The target is a DUF5666 domain-containing protein from Bacteroidota: MKPTCIAYTNTNEYNIQTCGFSIRPLKNKLYSDEKTILFVLAIFVSCSLMKADPAKKVNVTYQDGKLKVEALHKVRNASNHFIDQVVVKVNGKEMKTIRLDKQTSTASQLVEIELPDLKKGDQIEVVTRCNEFGKKNGKLIL

The starting binder is a nanobody of 114 residues: QVQLVETGGGLVQPGGSLRLSCTASGFTFSKRRMTWYRQAPGKQRELVAVISASGKKTNYTDSVRGRFTISRDNTKNMVYLQMNSLKPEDTAVYYCNVLDSDSWGQGTQVTVSS

A model of the two together, with the target as the first chain:
């Protein structure tokens, strides 16, 4: 089993990279030309950029007093890996926090929120958060 | 009701080590992120470390990064904080919590002094 190292860029994002005992030797022997070195560096950069697992996109719509939130978030097990929190902000003020204990499907988290008092010009921000870290927002201006 | 019990604190000299333990109940432990906080005298409670539900991802406040390690055992509903290279500024009451919960245990006192 290879050990896993976690590199942190800041408190809001997490980078995960595989730390093998041979990372340093690999750069000298296997990477004899510039294209090979760039390809291997791109692989390591991709591993370093495998950060927290936020939703890929958060779609927000409003109809009939209900805010409809779709967090696109592909997972293998919707019961153990899911968007576990949805926070709704209106004009910068936190109005609702929804906690979830599973995902609607392996492709997305779907949440409907009753907010009947919204009006034209309101700025809506929805922040979604994964139980394996990572957050993604969606915005809507009515 | 969320219940959290912290143990493992004590008096230690600078440079020493301690391992804190937290037993959690009242929620589905394996589905929730877990945290360690600390509160020094006269200061606000501050985040120390966080661990994802699966335990595969962690983060730390800058002052403890490289010295503290958070881990968890989802079969025992326990979260741990291994504290190495302790400094006097690490002196505080340490609390575990499930992220975003208002329920707190009594905490465990860590004192680092010569």
């Amino acid at each position: 089993m290879k050990p896993t190292c976690i590199a942190y860029t800041n408190t809001n994002e997490y980078n995960i990279q595989t730390c093998g005992f041979s990372i340093r030797p690999l750069k000298n022997k296997l990477y004899s030309d510039e294209k090979t070195i760039l390809f291997v560096l791109a692989i390591f950069v991709s591993c370093s950029l495998m950060k927290a697992d936020p939703a890929k996109k958060v779609n927000v719509t409003y109809q009939d007093g209900k805010l409809k939130v779709e967090a696109l978030h592909k997972v293998r097990n919707a019961s153990n890996h899911f968007i576990d929190q949805v926070v709704v902000k209106v004009n910068g003020k936190e109005m609702k926090t929804i906690r979830l204990d599973k995902q609607t499907s392996t492709a997305s988290q779907l949440v409907e929120i009753e907010l009947p008092d919204l009006k034209k010009g309101d700025q809506i921000e929805v922040v979604t958060r994964c139980n394996e870290f990572g957050k993604k927002n969606g915005k809507l201006i009515l | 009701q969320v219940q959290l019990v912290e143990t493992g604190g004590g008096l230690v000299q600078p440079g020493g080590s301690l391992r804190l333990s937290c037993t959690a109940s009242g929620f589905t432990f394996s589905k929730r992120r877990m945290t360690w906080y600390r509160q020094a005298p006269g200061k606000q409670r501050e985040l120390v470390a966080v661990i994802s539900a699966s335990g595969k991802k962690t983060n730390y406040t800058d002052s403890v990064r490289g010295r503290f390690t958070i881990s968890r055992d989802n079969t025992k509903n326990m979260v741990y904080l291994q504290m190495n290279s302790l400094k006097p500024e690490d002196t505080a009451v340490y609390y575990c919590n499930v992220l975003d919960s208002d329920s707190w245990g009594q905490g465990t006192q860590v004192t680092v002094s010569s």

At the outset, the nanobody has no dependable placement on the target. Every structure and outcome here is computed rather than measured. Residues are numbered sequentially along each chain, not by an antibody scheme. Each step is compared with the reference, meaning the best design so far.

How would you classify Lys57 to Arg, in the binder's CDR2, where there are no settled contacts yet? It is predicted to be strongly affinity-enhancing, and becomes the reference. Arg57 forms a salt bridge with target Glu132, hydrogen-bonds to the backbone of Lys51 and Glu132, and rests against Met50 and Phe133. Its broad guanidinium group probably helps anchor the loop.

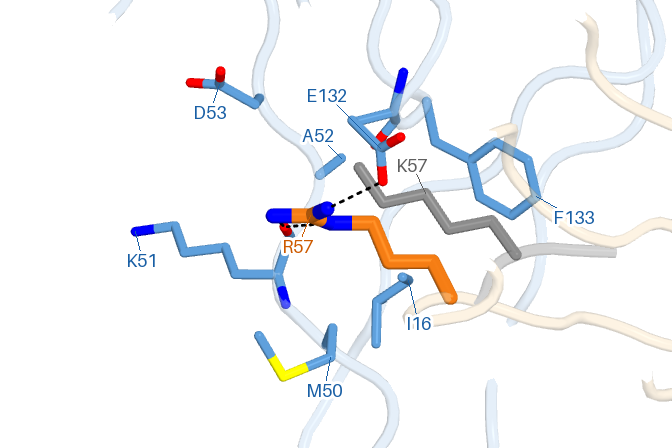
Lys57 to Arg near target Met50, Lys51, Glu132 and Phe133, with the old side chain gray, the new one orange and target residues blue. The close-ups each come from a single predicted structure, whose polar contacts are dashed; the description keeps to bonds found in a majority of the models.

Asn59 in CDR2 lies against target Tyr14. Is Asn59 to Asp likely to make the binder stickier? No, it is predicted to be less sticky. The binder shifts, and Asp59 only grazes target Phe133, although binder Arg33 gains contact with Arg129. A negative charge may be unwelcome beside this aromatic surface.

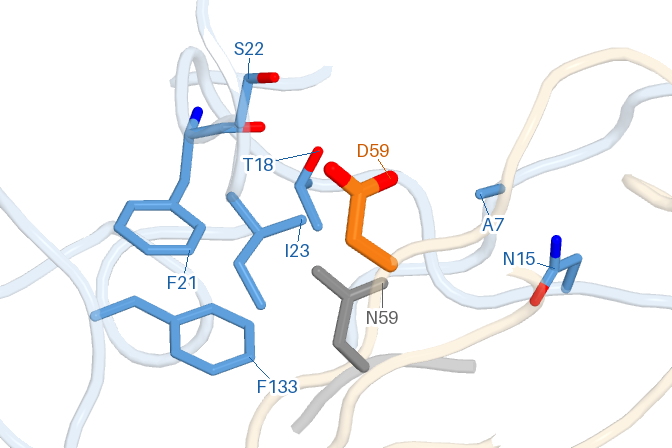
Asn59 to Asp, with target Asn15, Phe21 and Phe133.

Ser54 in CDR2 hydrogen-bonds to target Glu132 through both side chain and backbone. What affinity change is expected for Ser54 to Tyr? A large decrease. No reliable pose remains, perhaps because a bulky ring cannot place its hydroxyl where serine does.

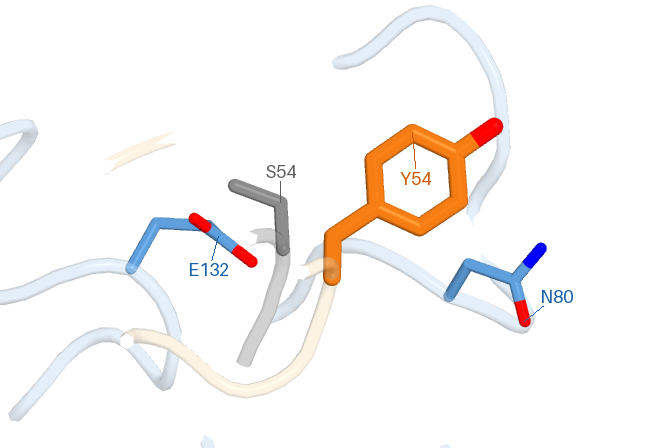
Ser54 to Tyr, with target Asn80 and Glu132.

Arg33 in CDR1 pairs with target Asp84, touches Asn131 and Phe133, and sits near the like-charged Arg129. With Arg33 to Leu, would binding get stronger? Yes, the prediction is stronger binding, and this becomes the reference. In an adjusted pose, Leu33 nestles against Arg129, Asn131 and Phe133, while binder Ala53 gains a backbone hydrogen bond to Glu132. Relief from repulsion plausibly outweighs the lost salt bridge.

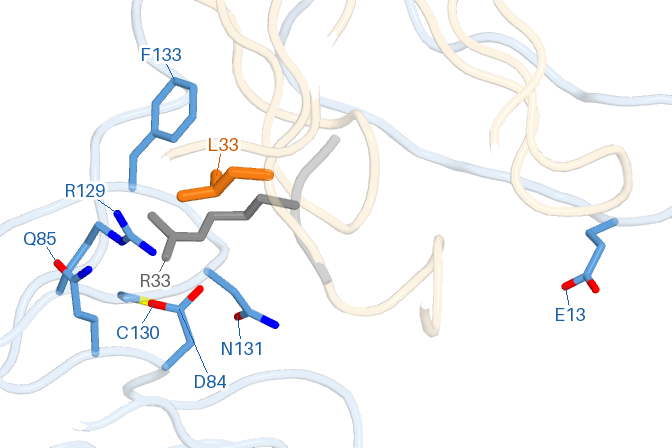
Arg33 to Leu, with target Asp84, Arg129, Asn131 and Phe133.

Binder Arg57 still has its salt bridge to target Glu132, its bonds to the Lys51 and Glu132 backbone, and its packing. What does Arg57 to His mean for binding? Reduced binding is predicted. His57 keeps the Lys51 bond and some packing, but the salt bridge disappears, and the binder moves and loses the bond from its Ala53 to Glu132. Histidine is probably too short and too weakly charged.

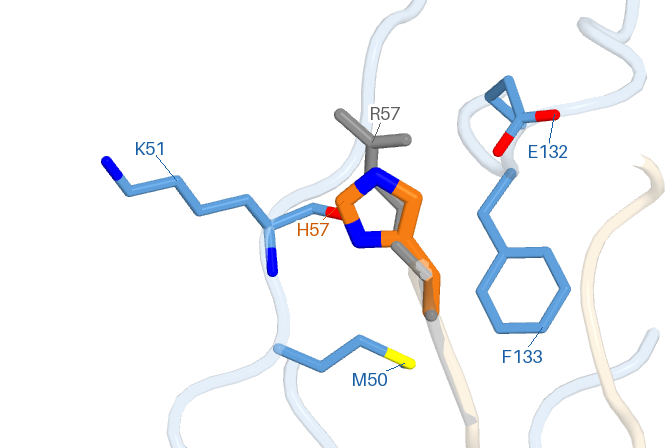
Arg57 to His, with target Met50, Lys51, Glu132 and Phe133.

Asp100 in CDR3 forms salt bridges with target Arg99 and Arg129 and a hydrogen bond with Gln85. Does Asp100 to Thr enhance affinity, reduce it or leave it alone? It is modelled as affinity-reducing. The pose changes: Thr100 bonds to Arg99 alone, binder Arg32 reaches the backbone of target Leu100, and binder Ala53 loses its Glu132 bond. Neutral hydrogen bonds seem a poor exchange for charge pairing.

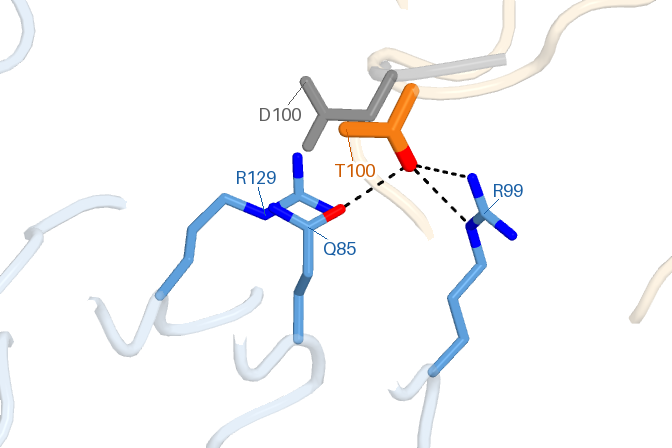
Asp100 to Thr, with target Gln85, Arg99 and Arg129.

Lys56 in CDR2 just brushes target Met50 and Glu132. Is Lys56 to Arg likely to give a stickier binder? No, predicted binding is about unchanged, so the reference stays. Despite a shift in pose, Arg56 is just as peripheral, which suggests that arginine helps only where it can engage a partner.

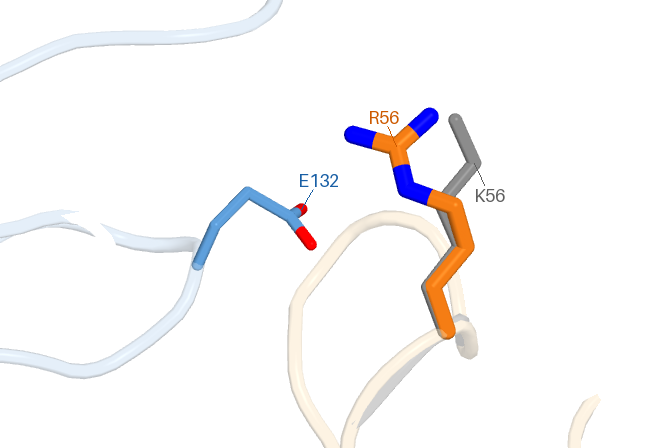
Lys56 to Arg, with target Glu132.

Binder Ser54 holds target Glu132 by hydroxyl and backbone. What should we expect from Ser54 to Ala? A decrease in computed affinity. Ala54 keeps only the backbone bond. Since alanine adds no bulk, the hydroxyl itself appears to matter.

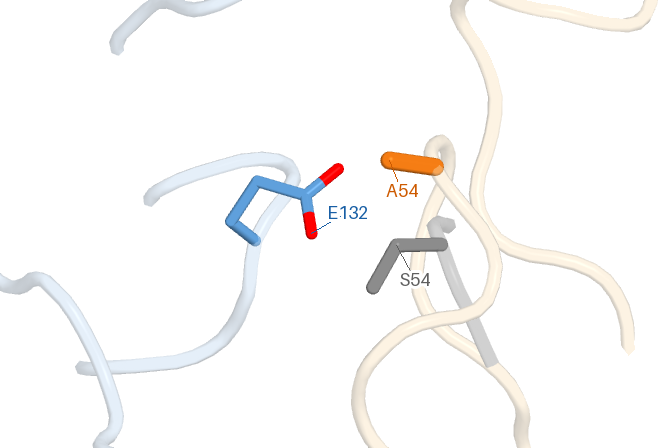
Ser54 to Ala, with target Glu132.

Thr58 in CDR2 makes only glancing contact with target Phe133. Would Thr58 to Leu strengthen binding? No, it is predicted to weaken instead. Leu58 gets no more purchase on the ring, while the binder shifts and its Ala53 loses the Glu132 bond. The contacts at position 58 do not explain this.

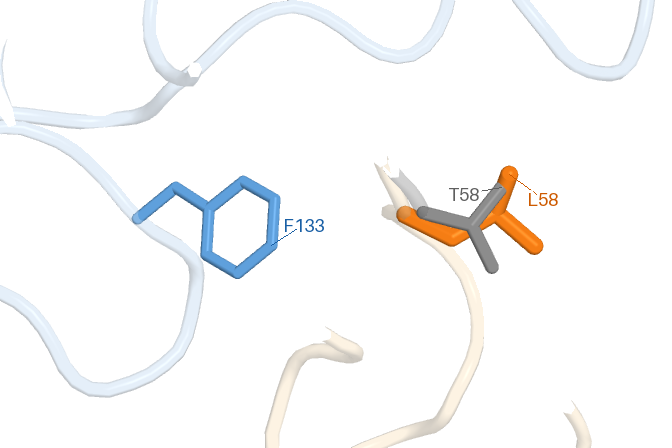
Thr58 to Leu, with target Phe133.

Ser52 in CDR2 hydrogen-bonds to target Glu132 and fits against both it and Phe133. What is the consequence of Ser52 to Asn? Sharply reduced binding is predicted, with no trustworthy pose. Asparagine can also donate hydrogen bonds, so size or geometry may be the obstacle.

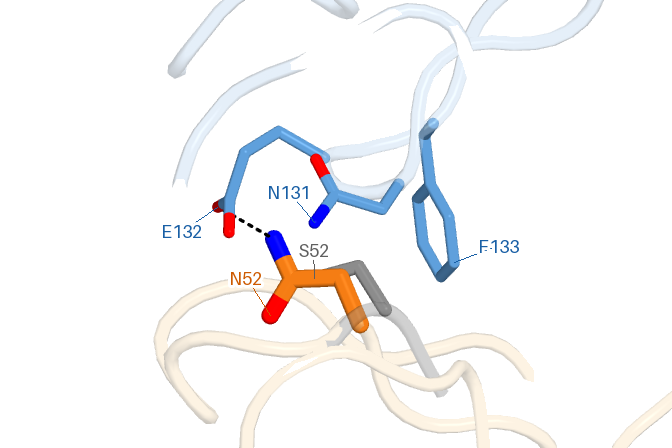
Ser52 to Asn, with target Asn131, Glu132 and Phe133.

Lys31 in CDR1 bonds to the backbone of target Ser79 and Asp101, leans on Phe82, and bonds to Asn131 through its own backbone. Binder Ser54 grips Glu132. How would you classify Lys31 to Ala together with Ser54 to Lys? The pair is predicted to be strongly affinity-reducing. Ala31 retains Phe82 and Asn131 but loses both side-chain bonds. Lys54 touches target His81 and Glu132 and keeps the backbone bond, yet forms no salt bridge. Either substitution, or both, could be responsible.

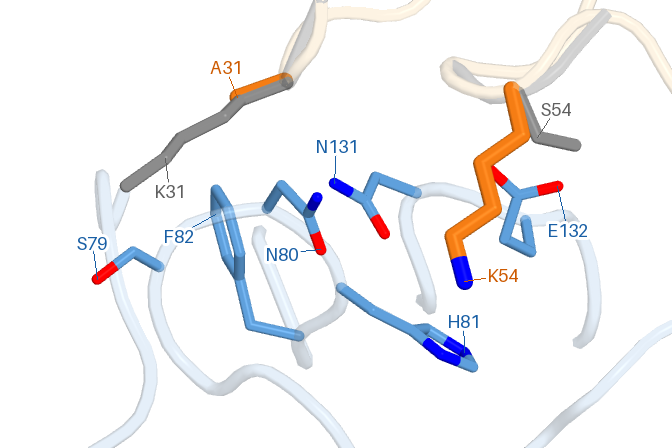
Lys31 to Ala and Ser54 to Lys, with target Ser79, His81, Phe82, Asn131 and Glu132.

Binder Ser52 is tucked against target Phe133 and bonded to the acidic Glu132. Is Ser52 to Arg likely to be stickier? No, it is modelled as far less sticky, and cannot be placed with confidence. A complementary charge is presumably of little use without room for the side chain.

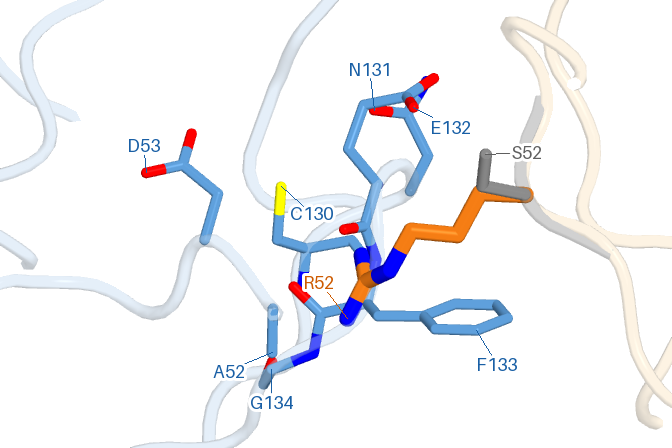
Ser52 to Arg, with target Asp53, Asn131, Glu132 and Phe133.

Binder Arg57 pairs with target Glu132, and binder Asp100 with target Arg99 and Arg129. What change is expected from Arg57 to Ile plus Asp100 to Tyr? A large decrease in predicted affinity, leaving no settled pose. Removing both sets of salt bridges is a likely cause, though the two effects cannot be separated.

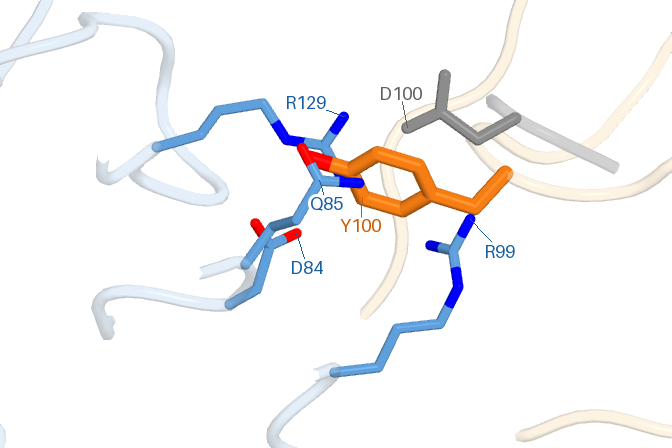
Asp100 to Tyr, with target Asp84, Gln85, Arg99 and Arg129.

Besides that salt bridge, binder Arg57 makes hydrogen bonds to the backbone of target Lys51 and Glu132. Would Arg57 to Asn tighten binding? No, the model has it weakening. Asn57 preserves both bonds but loses the salt bridge and the packing on target Met50 and Glu132. The binder moves, and its Ala53 lets go of Glu132. Backbone bonds alone seem insufficient.

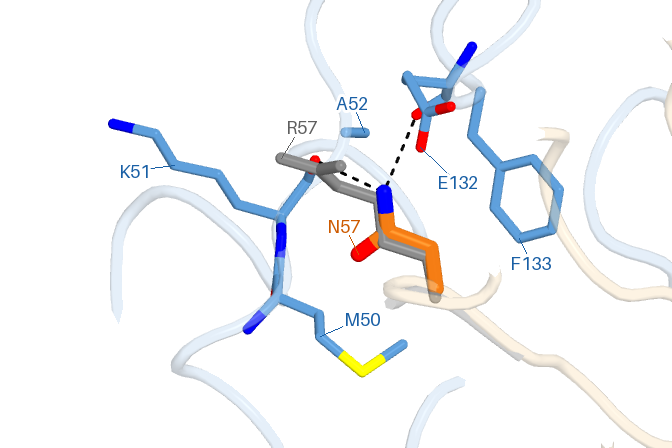
Arg57 to Asn, with target Met50, Lys51, Glu132 and Phe133.

Binder Ser52 offers its hydroxyl to target Glu132, next to Phe133. What does Ser52 to Thr do? Greatly reduced binding is predicted, and the pose becomes uncertain. Threonine keeps the hydroxyl and adds just a methyl group, so all three replacements point to a very tight space.

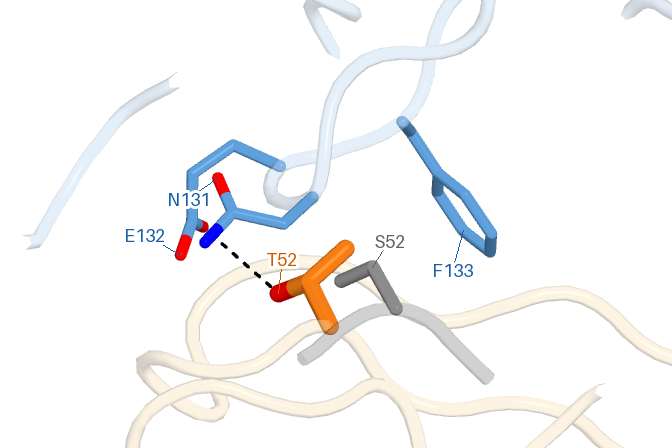
Ser52 to Thr, with target Asn131, Glu132 and Phe133.

Binder Leu33 contacts target Arg129, Asn131 and Phe133, and Val50 in CDR2 also meets Phe133. Where would you class Leu33 to Ile with Val50 to Met? The pair is predicted to be strongly affinity-enhancing, and becomes the reference. Ile33 keeps Asn131 and Phe133, and binder Met50 lies against Phe133, while binder Arg57 loses its two bonds to the target backbone. A better hydrophobic fit around the ring is plausible, but the contacts do not establish it, and neither substitution can be credited alone.

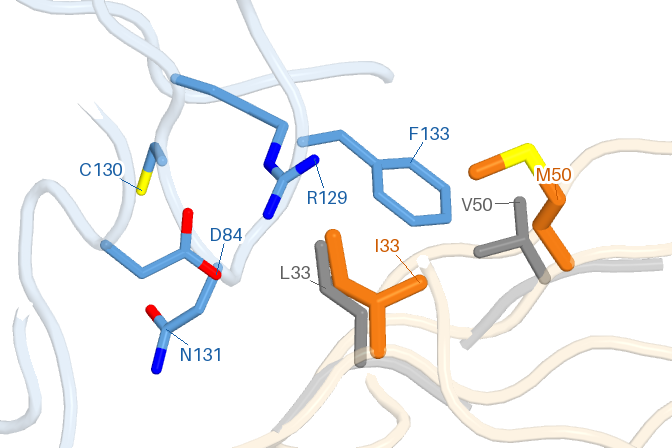
Leu33 to Ile and Val50 to Met, with target Arg129, Asn131 and Phe133.

Binder Arg57 now lies along target Met50, Lys51, Ala52 and Phe133, still paired with Glu132. Is Arg57 to Lys likely to make the binder stickier? No, the prediction is less sticky. Lys57 bonds to the backbone of Lys51 and Glu132, but lacks the salt bridge and the contacts with target Met50 and Ala52. Arginine's shape and reach appear to count as well as its charge.

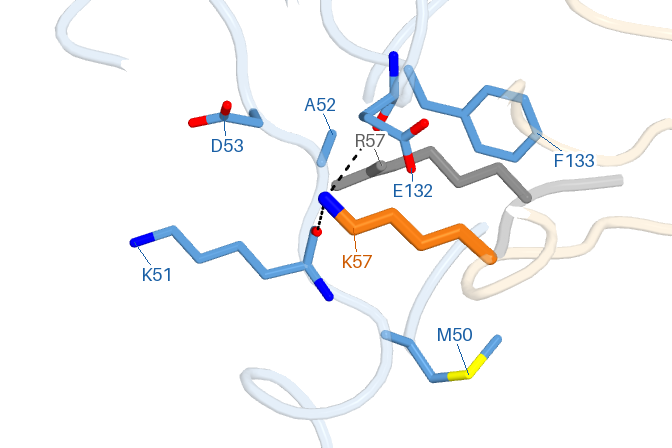
Arg57 to Lys, with target Met50, Lys51, Ala52, Glu132 and Phe133.

The best design overall carries Arg33 to Ile, Val50 to Met and Lys57 to Arg. It has a confidently modelled interface and is predicted to bind far better than the starting nanobody.

Its sequence is: QVQLVETGGGLVQPGGSLRLSCTASGFTFSKRIMTWYRQAPGKQRELVAMISASGKRTNYTDSVRGRFTISRDNTKNMVYLQMNSLKPEDTAVYYCNVLDSDSWGQGTQVTVSS

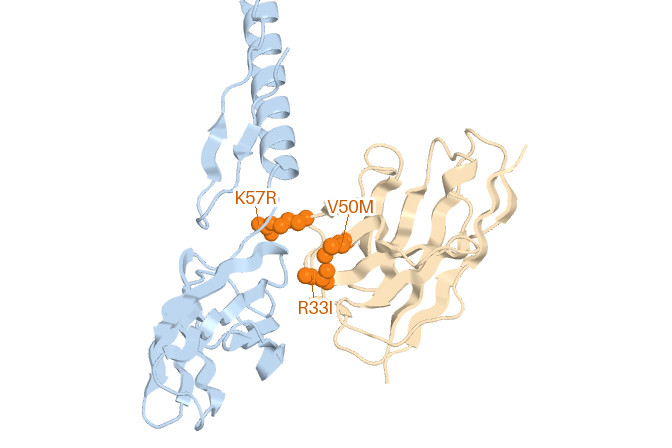
The final complex, with the target pale blue, the binder pale orange and the side chains that differ from the start as orange spheres.

The predictions favor a binder built around target Asn131, Glu132 and Phe133. Glu132 is best met by arginine at binder position 57 and small serine hydroxyls at 52 and 54, supported by the backbone of binder Ala53. Phe133 suits hydrophobic neighbors, here isoleucine at 33 and methionine at 50.

Farther out, the predictions favor aspartate at binder position 100, which in the final design pairs with target Arg129 and bonds to Gln85, while binder Leu99 rests against Arg129. Binder Lys31 links to the target's Ser79 and Asp101 backbone, although its contribution is never tested alone.

They disfavor arginine at binder position 33 beside target Arg129, anything larger than serine at 52, bulk or loss of the hydroxyl at 54, and giving up the salt bridges at 57 or 100. At the margins, arginine at 56 brings no predicted gain, and leucine at 58 and aspartate at 59 are best avoided.